Engineer: The target is a bacterial DUF4031 domain-containing protein: MAVYVDPIFDHGEKGLWCHLTGESMEELHTFAKQLGLRRIWFQPKSIPHYDLNPYLRQLAVENGAIPLSRKEFVKKVREMKAQWGE

The starting binder is a nanobody: ELQLVESGGGLVQAGGSLTVSCAASGRTLSTFTVGWSRQAPGKERELVAGILMNGTLVYADTVKGRFTISRDNAKNTLYLQMNSLKPEDTAMYYCAAHKLEDRHNFKEYWGQGTQVTVSG

Where do they meet?

Analyst: The site takes in helical stretches of the target around Gln34, Trp41 and Tyr55 to Asn63, nearby loops, and strand residues including Trp17 and Asp51. The binder brings CDR2 against the target's Gln34 and Asn63, framework Leu47 against the Tyr55 helix, and CDR3 across Tyr55, Trp41 and Asp51. Numbering runs sequentially along each chain, with no antibody scheme. All structures and effects on binding are computed predictions, not measurements.

Engineer: What happens to affinity when Asp102Ala is introduced into the binder's CDR3?

Analyst: Predicted affinity rises, and this variant becomes the reference, the design that further substitutions are built on and compared with. Both side chains only graze the target's Trp41, so the contacts don't explain the gain. Shedding a negative charge near the interface may help.

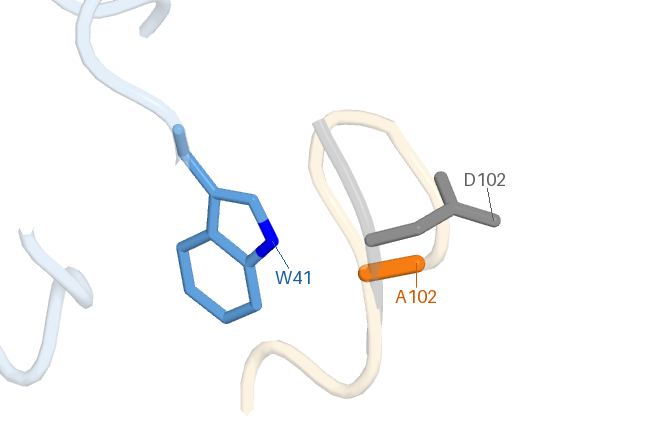
Asp102Ala beside the target's Trp41, with the old side chain in gray, the new one in orange and target residues in blue. Dashes in these pictures mark polar contacts in a single prediction; the text goes by what most predictions agree on, which may be fewer bonds.

Engineer: With Leu52His/Met53Leu in CDR2, is binding tightened or loosened?

Analyst: Greatly loosened, by the look of the prediction, so the reference stands. The binder's Leu52 sits against the target's Gln34, Leu59 and Asn63, while its Met53 touches Gly36 and makes a backbone-to-backbone hydrogen bond with Gln34. Neither replacement can be placed with confidence. Polar histidine may suit that spot poorly, but the two substitutions can't be judged separately.

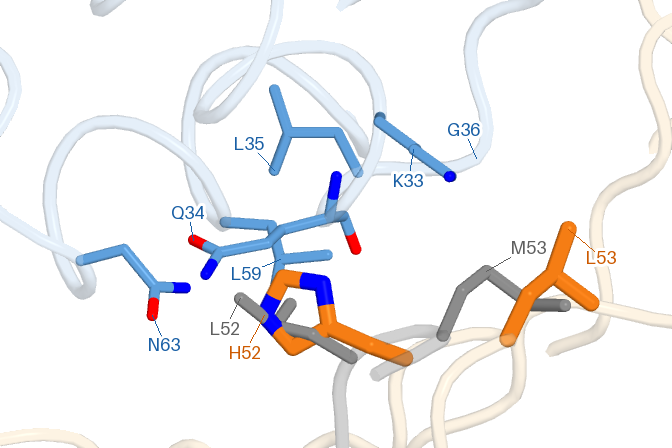
Leu52His/Met53Leu with the target's Gln34, Gly36, Leu59 and Asn63.

Engineer: Does Thr33Val in CDR1 cost us anything in binding?

Analyst: No, it gains predicted binding and joins the reference. Threonine hydrogen-bonds to the backbone of the target's Leu35 and touches Leu59, whereas valine rests against Leu35. The two are similar in shape, so a nonpolar side chain probably suits these leucines well enough to outweigh the lost bond.

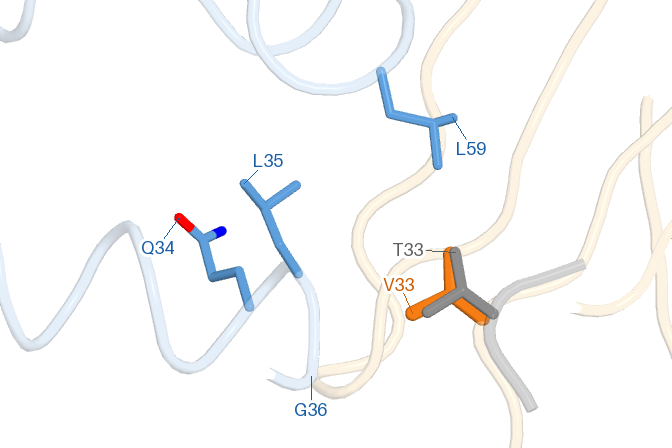
Thr33Val with the target's Gln34, Leu35, Gly36 and Leu59.

Engineer: Tell me plainly whether Leu52Phe in CDR2 helps or harms binding.

Analyst: It harms predicted binding badly, and leucine stays. Phenylalanine keeps the contacts with the target's Gln34, Leu59 and Asn63 and adds Leu35, but the binder's Leu47 loses its backbone hydrogen bond to the target's Gln58. The ring may fit only by shifting the binder against that helix.

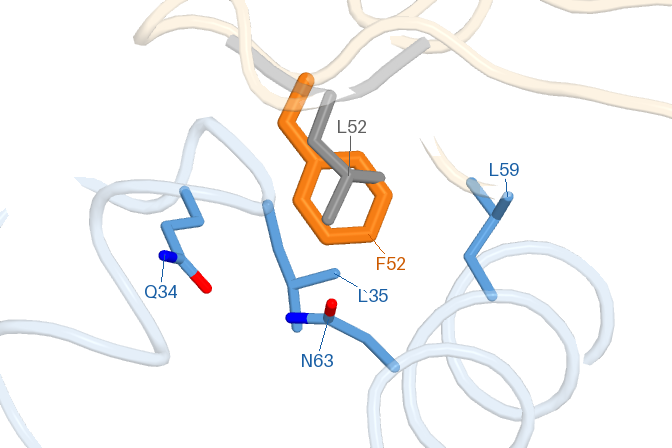
Leu52Phe among the target's Gln34, Leu35, Leu59 and Asn63.

Engineer: What does Leu100Pro in CDR3 do to affinity?

Analyst: Computed affinity rises, and proline is carried forward. It keeps leucine's contacts with the target's Leu37 and Trp41 and adds Gly36, although the binder's Phe106 loses touch with the target's Trp17. Proline's compact ring may nestle better against this target loop while steadying CDR3.

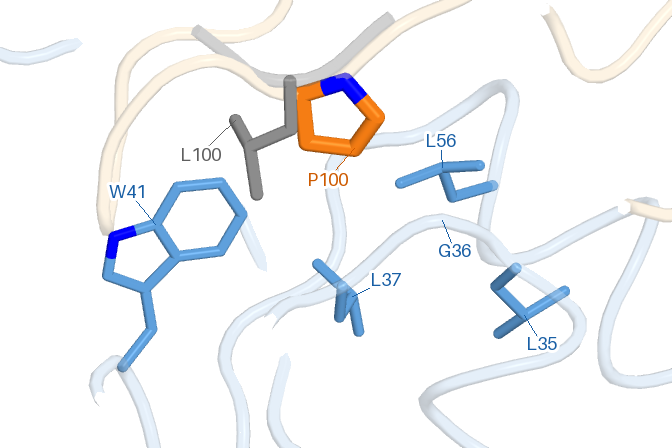
Leu100Pro with the target's Gly36, Leu37 and Trp41.

Engineer: Is binding tightened or loosened by Arg103His, also in CDR3?

Analyst: Seemingly neither in the prediction, so arginine remains. Arginine lies against the target's Gln43. Histidine keeps that contact and adds hydrogen bonds to Gln43 and Asp51. Such bonds may do little more than replace those the same groups make with water.

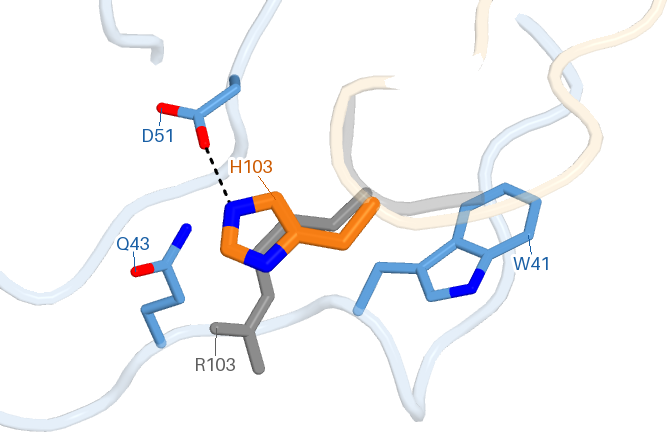
Arg103His near the target's Trp41, Gln43 and Asp51.

Engineer: Does Val58Asn in CDR2 cost us any binding?

Analyst: Yes, a great deal of predicted binding is lost, and we keep valine. It leans on the target's Glu62 and Asn63, while asparagine reaches only Asn63. The binder's Leu47 gains contact with the target's Tyr55 but loses its backbone bond to Gln58. The binder's Asp61 also moves away from the like-charged Glu62, without rescuing the result. Valine's nonpolar surface probably helps seat the binder along this helix.

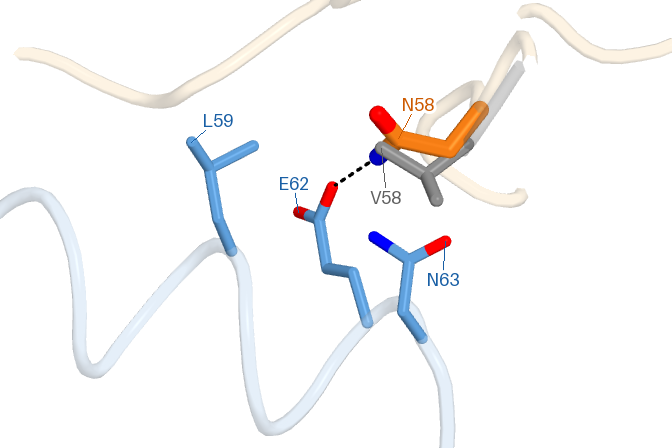
Val58Asn with the target's Leu59, Glu62 and Asn63.

Engineer: Tell me plainly whether Gly50Glu in CDR2 helps or harms.

Analyst: It is predicted to harm binding severely, so glycine stays. Glycine just brushes the target's Leu59. Glutamate presses against it and hydrogen-bonds to Tyr55, but the binder's Leu47 loses both its backbone bond to the target's Gln58 and its contact with Glu62. There appears to be too little room for a long, charged side chain.

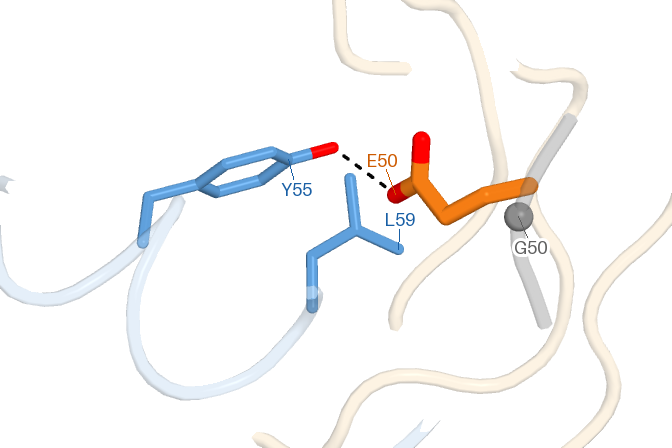
Gly50Glu beside the target's Tyr55 and Leu59.

Engineer: What happens to affinity with Leu52Ile in the binder?

Analyst: Predicted affinity falls, and the reference is unchanged. Isoleucine holds on to the target's Gln34 and Asn63 but loses Leu59, which the binder's Val33 now touches. Since isoleucine matches leucine in size and is just as nonpolar, this round and the phenylalanine one suggest that shape matters here.

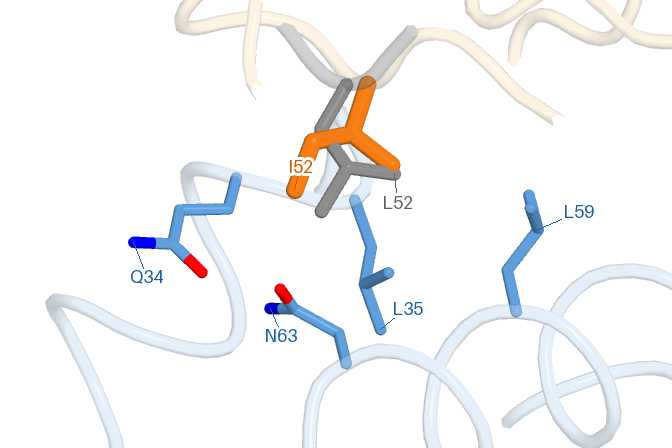
Leu52Ile among the target's Gln34, Leu35, Leu59 and Asn63.

Engineer: With Val33Pro in CDR1, is binding tighter or looser?

Analyst: Seemingly neither, as modelled, and valine is retained. Proline trades valine's contact with the target's Leu35 for glancing touches on Gln34, Leu35, Leu56 and Leu59. Gains elsewhere may compensate: the binder's Leu47, Met53 and Asn54 pick up, respectively, a contact with the target's Tyr55, a contact with Gly36 and a hydrogen bond to Gln34.

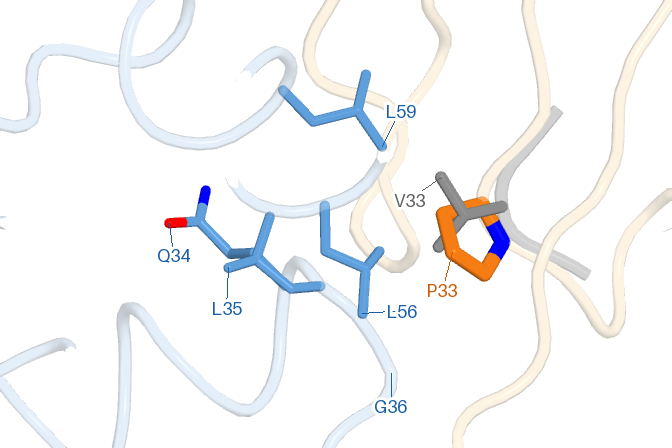
Val33Pro with the target's Gln34, Leu35, Leu56 and Leu59.

Engineer: Is there a cost to Asn54Leu in CDR2?

Analyst: No cost; predicted binding holds, though with no gain the reference keeps asparagine. Asparagine rests on the target's Gln34, while leucine only skims Lys33. That particular contact with Gln34 seems to contribute little.

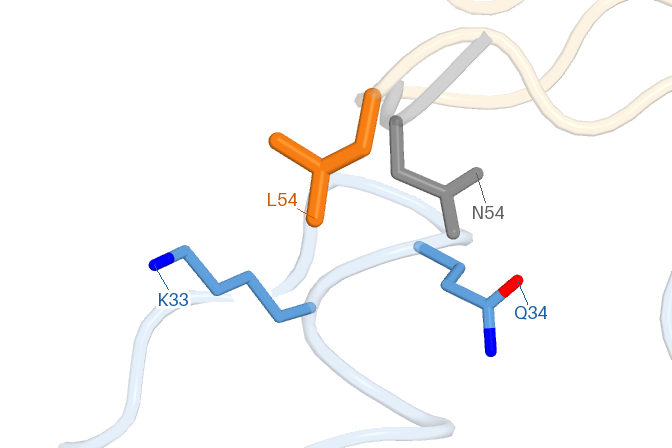
Asn54Leu near the target's Lys33 and Gln34.

Engineer: Plainly, does Thr56Leu in CDR2 help or harm?

Analyst: It harms computed binding and is dropped. Threonine hydrogen-bonds to the target's Gln34, which leucine's side chain cannot do, and leucine hardly reaches Gln34 or Asn63. The binder's His98 also loses the target's Leu56, though Leu47 gains Tyr55. The likely problem is a polar bond given up with little packing in return.

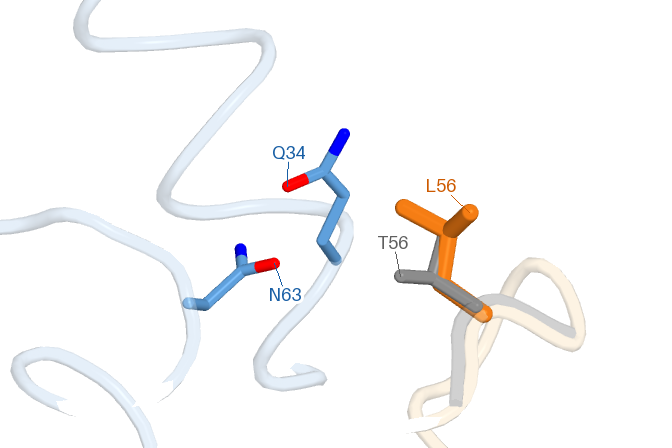
Thr56Leu beside the target's Gln34 and Asn63.

Engineer: What happens to affinity when Phe106Thr goes into CDR3?

Analyst: It holds steady in the prediction, and phenylalanine stays. The ring covers the target's Asp51, Leu52, Asn53 and Leu56, whereas threonine only grazes Asn53 and Leu56. Again the binder's His98 loses the target's Leu56 and Leu47 gains Tyr55. The contacts don't explain why giving up so much packing costs so little.

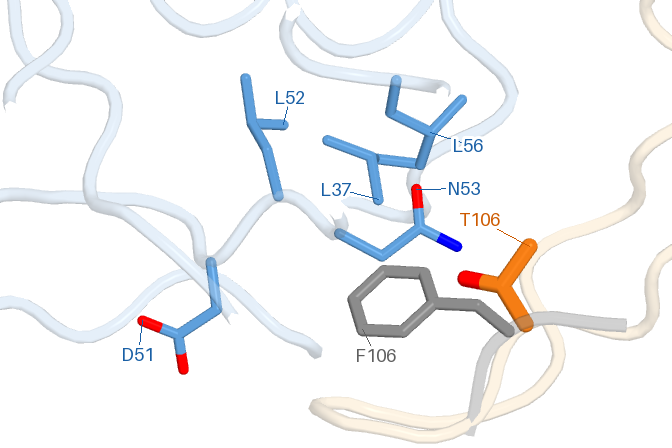
Phe106Thr with the target's Asp51, Leu52, Asn53 and Leu56.

Engineer: Does Gly50Pro in CDR2 tighten or loosen binding?

Analyst: It loosens it, going by the prediction, so glycine remains. Proline makes fuller contact with the target's Leu59. The binder's Leu47 gains the target's Tyr55 and its Asp61 moves clear of Glu62, yet the Leu47 backbone bond to Gln58 disappears, as it does with glutamate. Two very different replacements failing suggests this position needs glycine's small size or its backbone freedom.

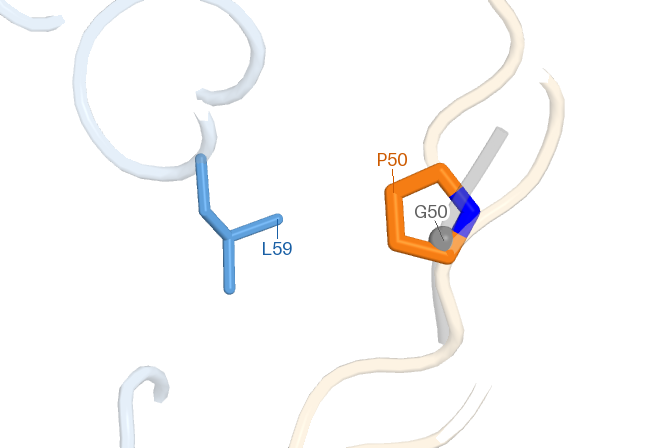
Gly50Pro beside the target's Leu59.

Engineer: Do we lose anything with Arg103Gln in CDR3?

Analyst: No, binding is expected to hold, and the reference stands. Glutamine lies against the target's Trp41 in place of arginine's contact with Gln43. A positive charge seems unnecessary at this position.

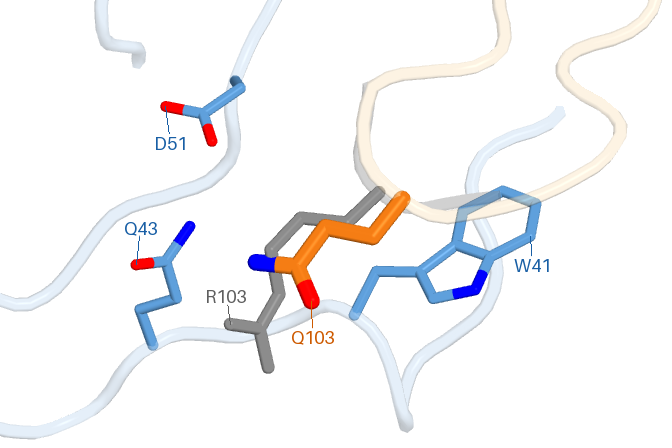
Arg103Gln near the target's Trp41, Gln43 and Asp51.

Engineer: Tell me whether Arg103Tyr helps or harms the binder.

Analyst: Neither, really, in predicted binding, so arginine stays. Where arginine simply touches the target's Gln43, tyrosine hydrogen-bonds to it and leans on Trp41. With histidine, glutamine and tyrosine all level with arginine, the position looks tolerant.

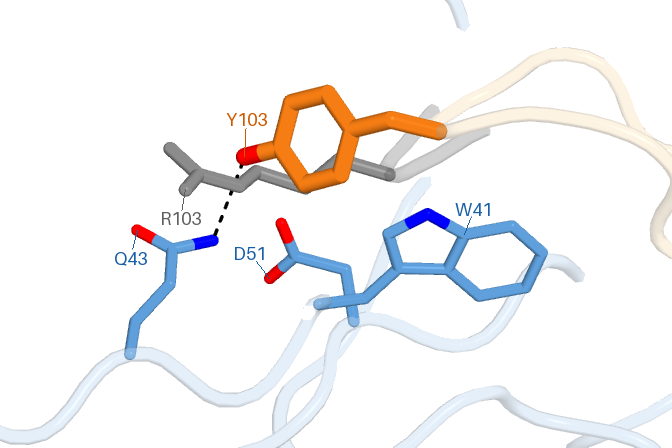
Arg103Tyr with the target's Trp41, Gln43 and Asp51.

Engineer: What happens to affinity when His98Leu/His104Arg is introduced into CDR3?

Analyst: Predicted affinity rises, and both enter the reference. Leucine at 98 gives up histidine's hydrogen bond to the target's Asn53 but stays against Tyr55 and Leu56. Arginine at 104 keeps the contacts with the target's Trp17 and Asp51, and replaces a hydrogen bond to Asp51 with a salt bridge. The binder's Leu47 also gains Tyr55. Better nonpolar matching and charge pairing are both plausible, but this round can't divide the credit.

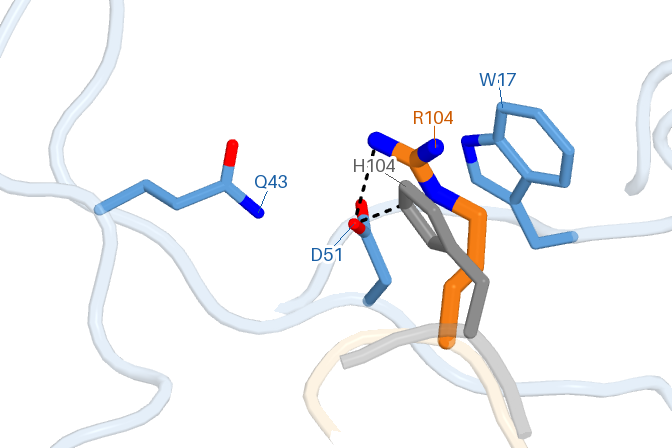
His104Arg with the target's Trp17, Gln43 and Asp51.

Engineer: With Leu98Val in CDR3, is binding tightened or loosened?

Analyst: Seemingly neither, as computed, and leucine is kept. The shorter valine still meets the target's Tyr55 but no longer reaches Leu56, which suggests that contact is dispensable from this position.

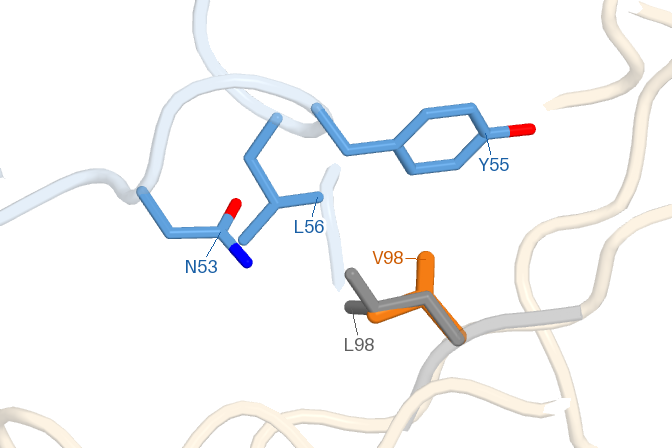
Leu98Val near the target's Asn53, Tyr55 and Leu56.

Engineer: Which design comes out best overall?

Analyst: The one carrying Thr33Val/His98Leu/Leu100Pro/Asp102Ala/His104Arg. Its predicted binding is far better than the starting design's, and its interface is modelled with confidence. Its sequence is: ELQLVESGGGLVQAGGSLTVSCAASGRTLSTFVVGWSRQAPGKERELVAGILMNGTLVYADTVKGRFTISRDNAKNTLYLQMNSLKPEDTAMYYCAALKPEARRNFKEYWGQGTQVTVSG

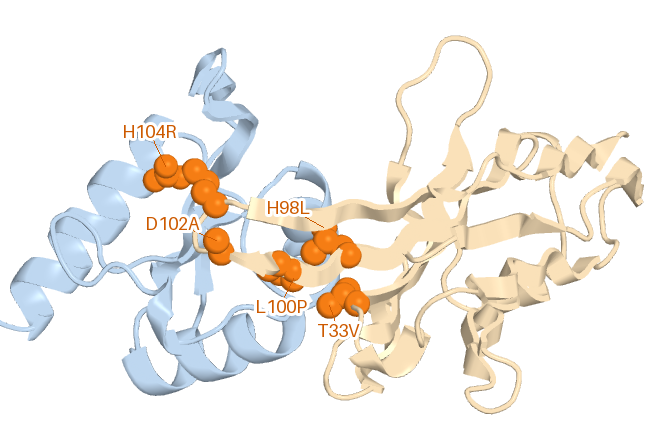
The whole final complex, with the target in pale blue, the binder in pale orange and the side chains that differ from the start as orange spheres.

Engineer: So what does this target want from a binder?

Analyst: Around the target's Gln34 and its Tyr55 helix, the predictions favor a close fit from CDR2: glycine at 50, leucine at 52, a hydrogen-bonding threonine at 56 and nonpolar valine at 58. The backbone bond from the binder's Leu47 to the target's Gln58 looks worth protecting, since several weaker variants share its loss.

Against the target's stretch from Leu35 to Trp41, they favor compact nonpolar residues: valine or proline at binder position 33, proline at 100, and alanine over aspartate at 102. They also favor, as a pair, an aliphatic residue at 98 against the target's Tyr55 and arginine at 104 beside its Asp51. Binder positions 54, 103 and 106 accept the replacements tried.

The predictions argue against adding bulk at binder position 50, reshaping 52, removing the hydrogen bond at 56 or putting polar asparagine at 58. An added contact is a poor guide on its own, because it can come with a loss elsewhere in the interface.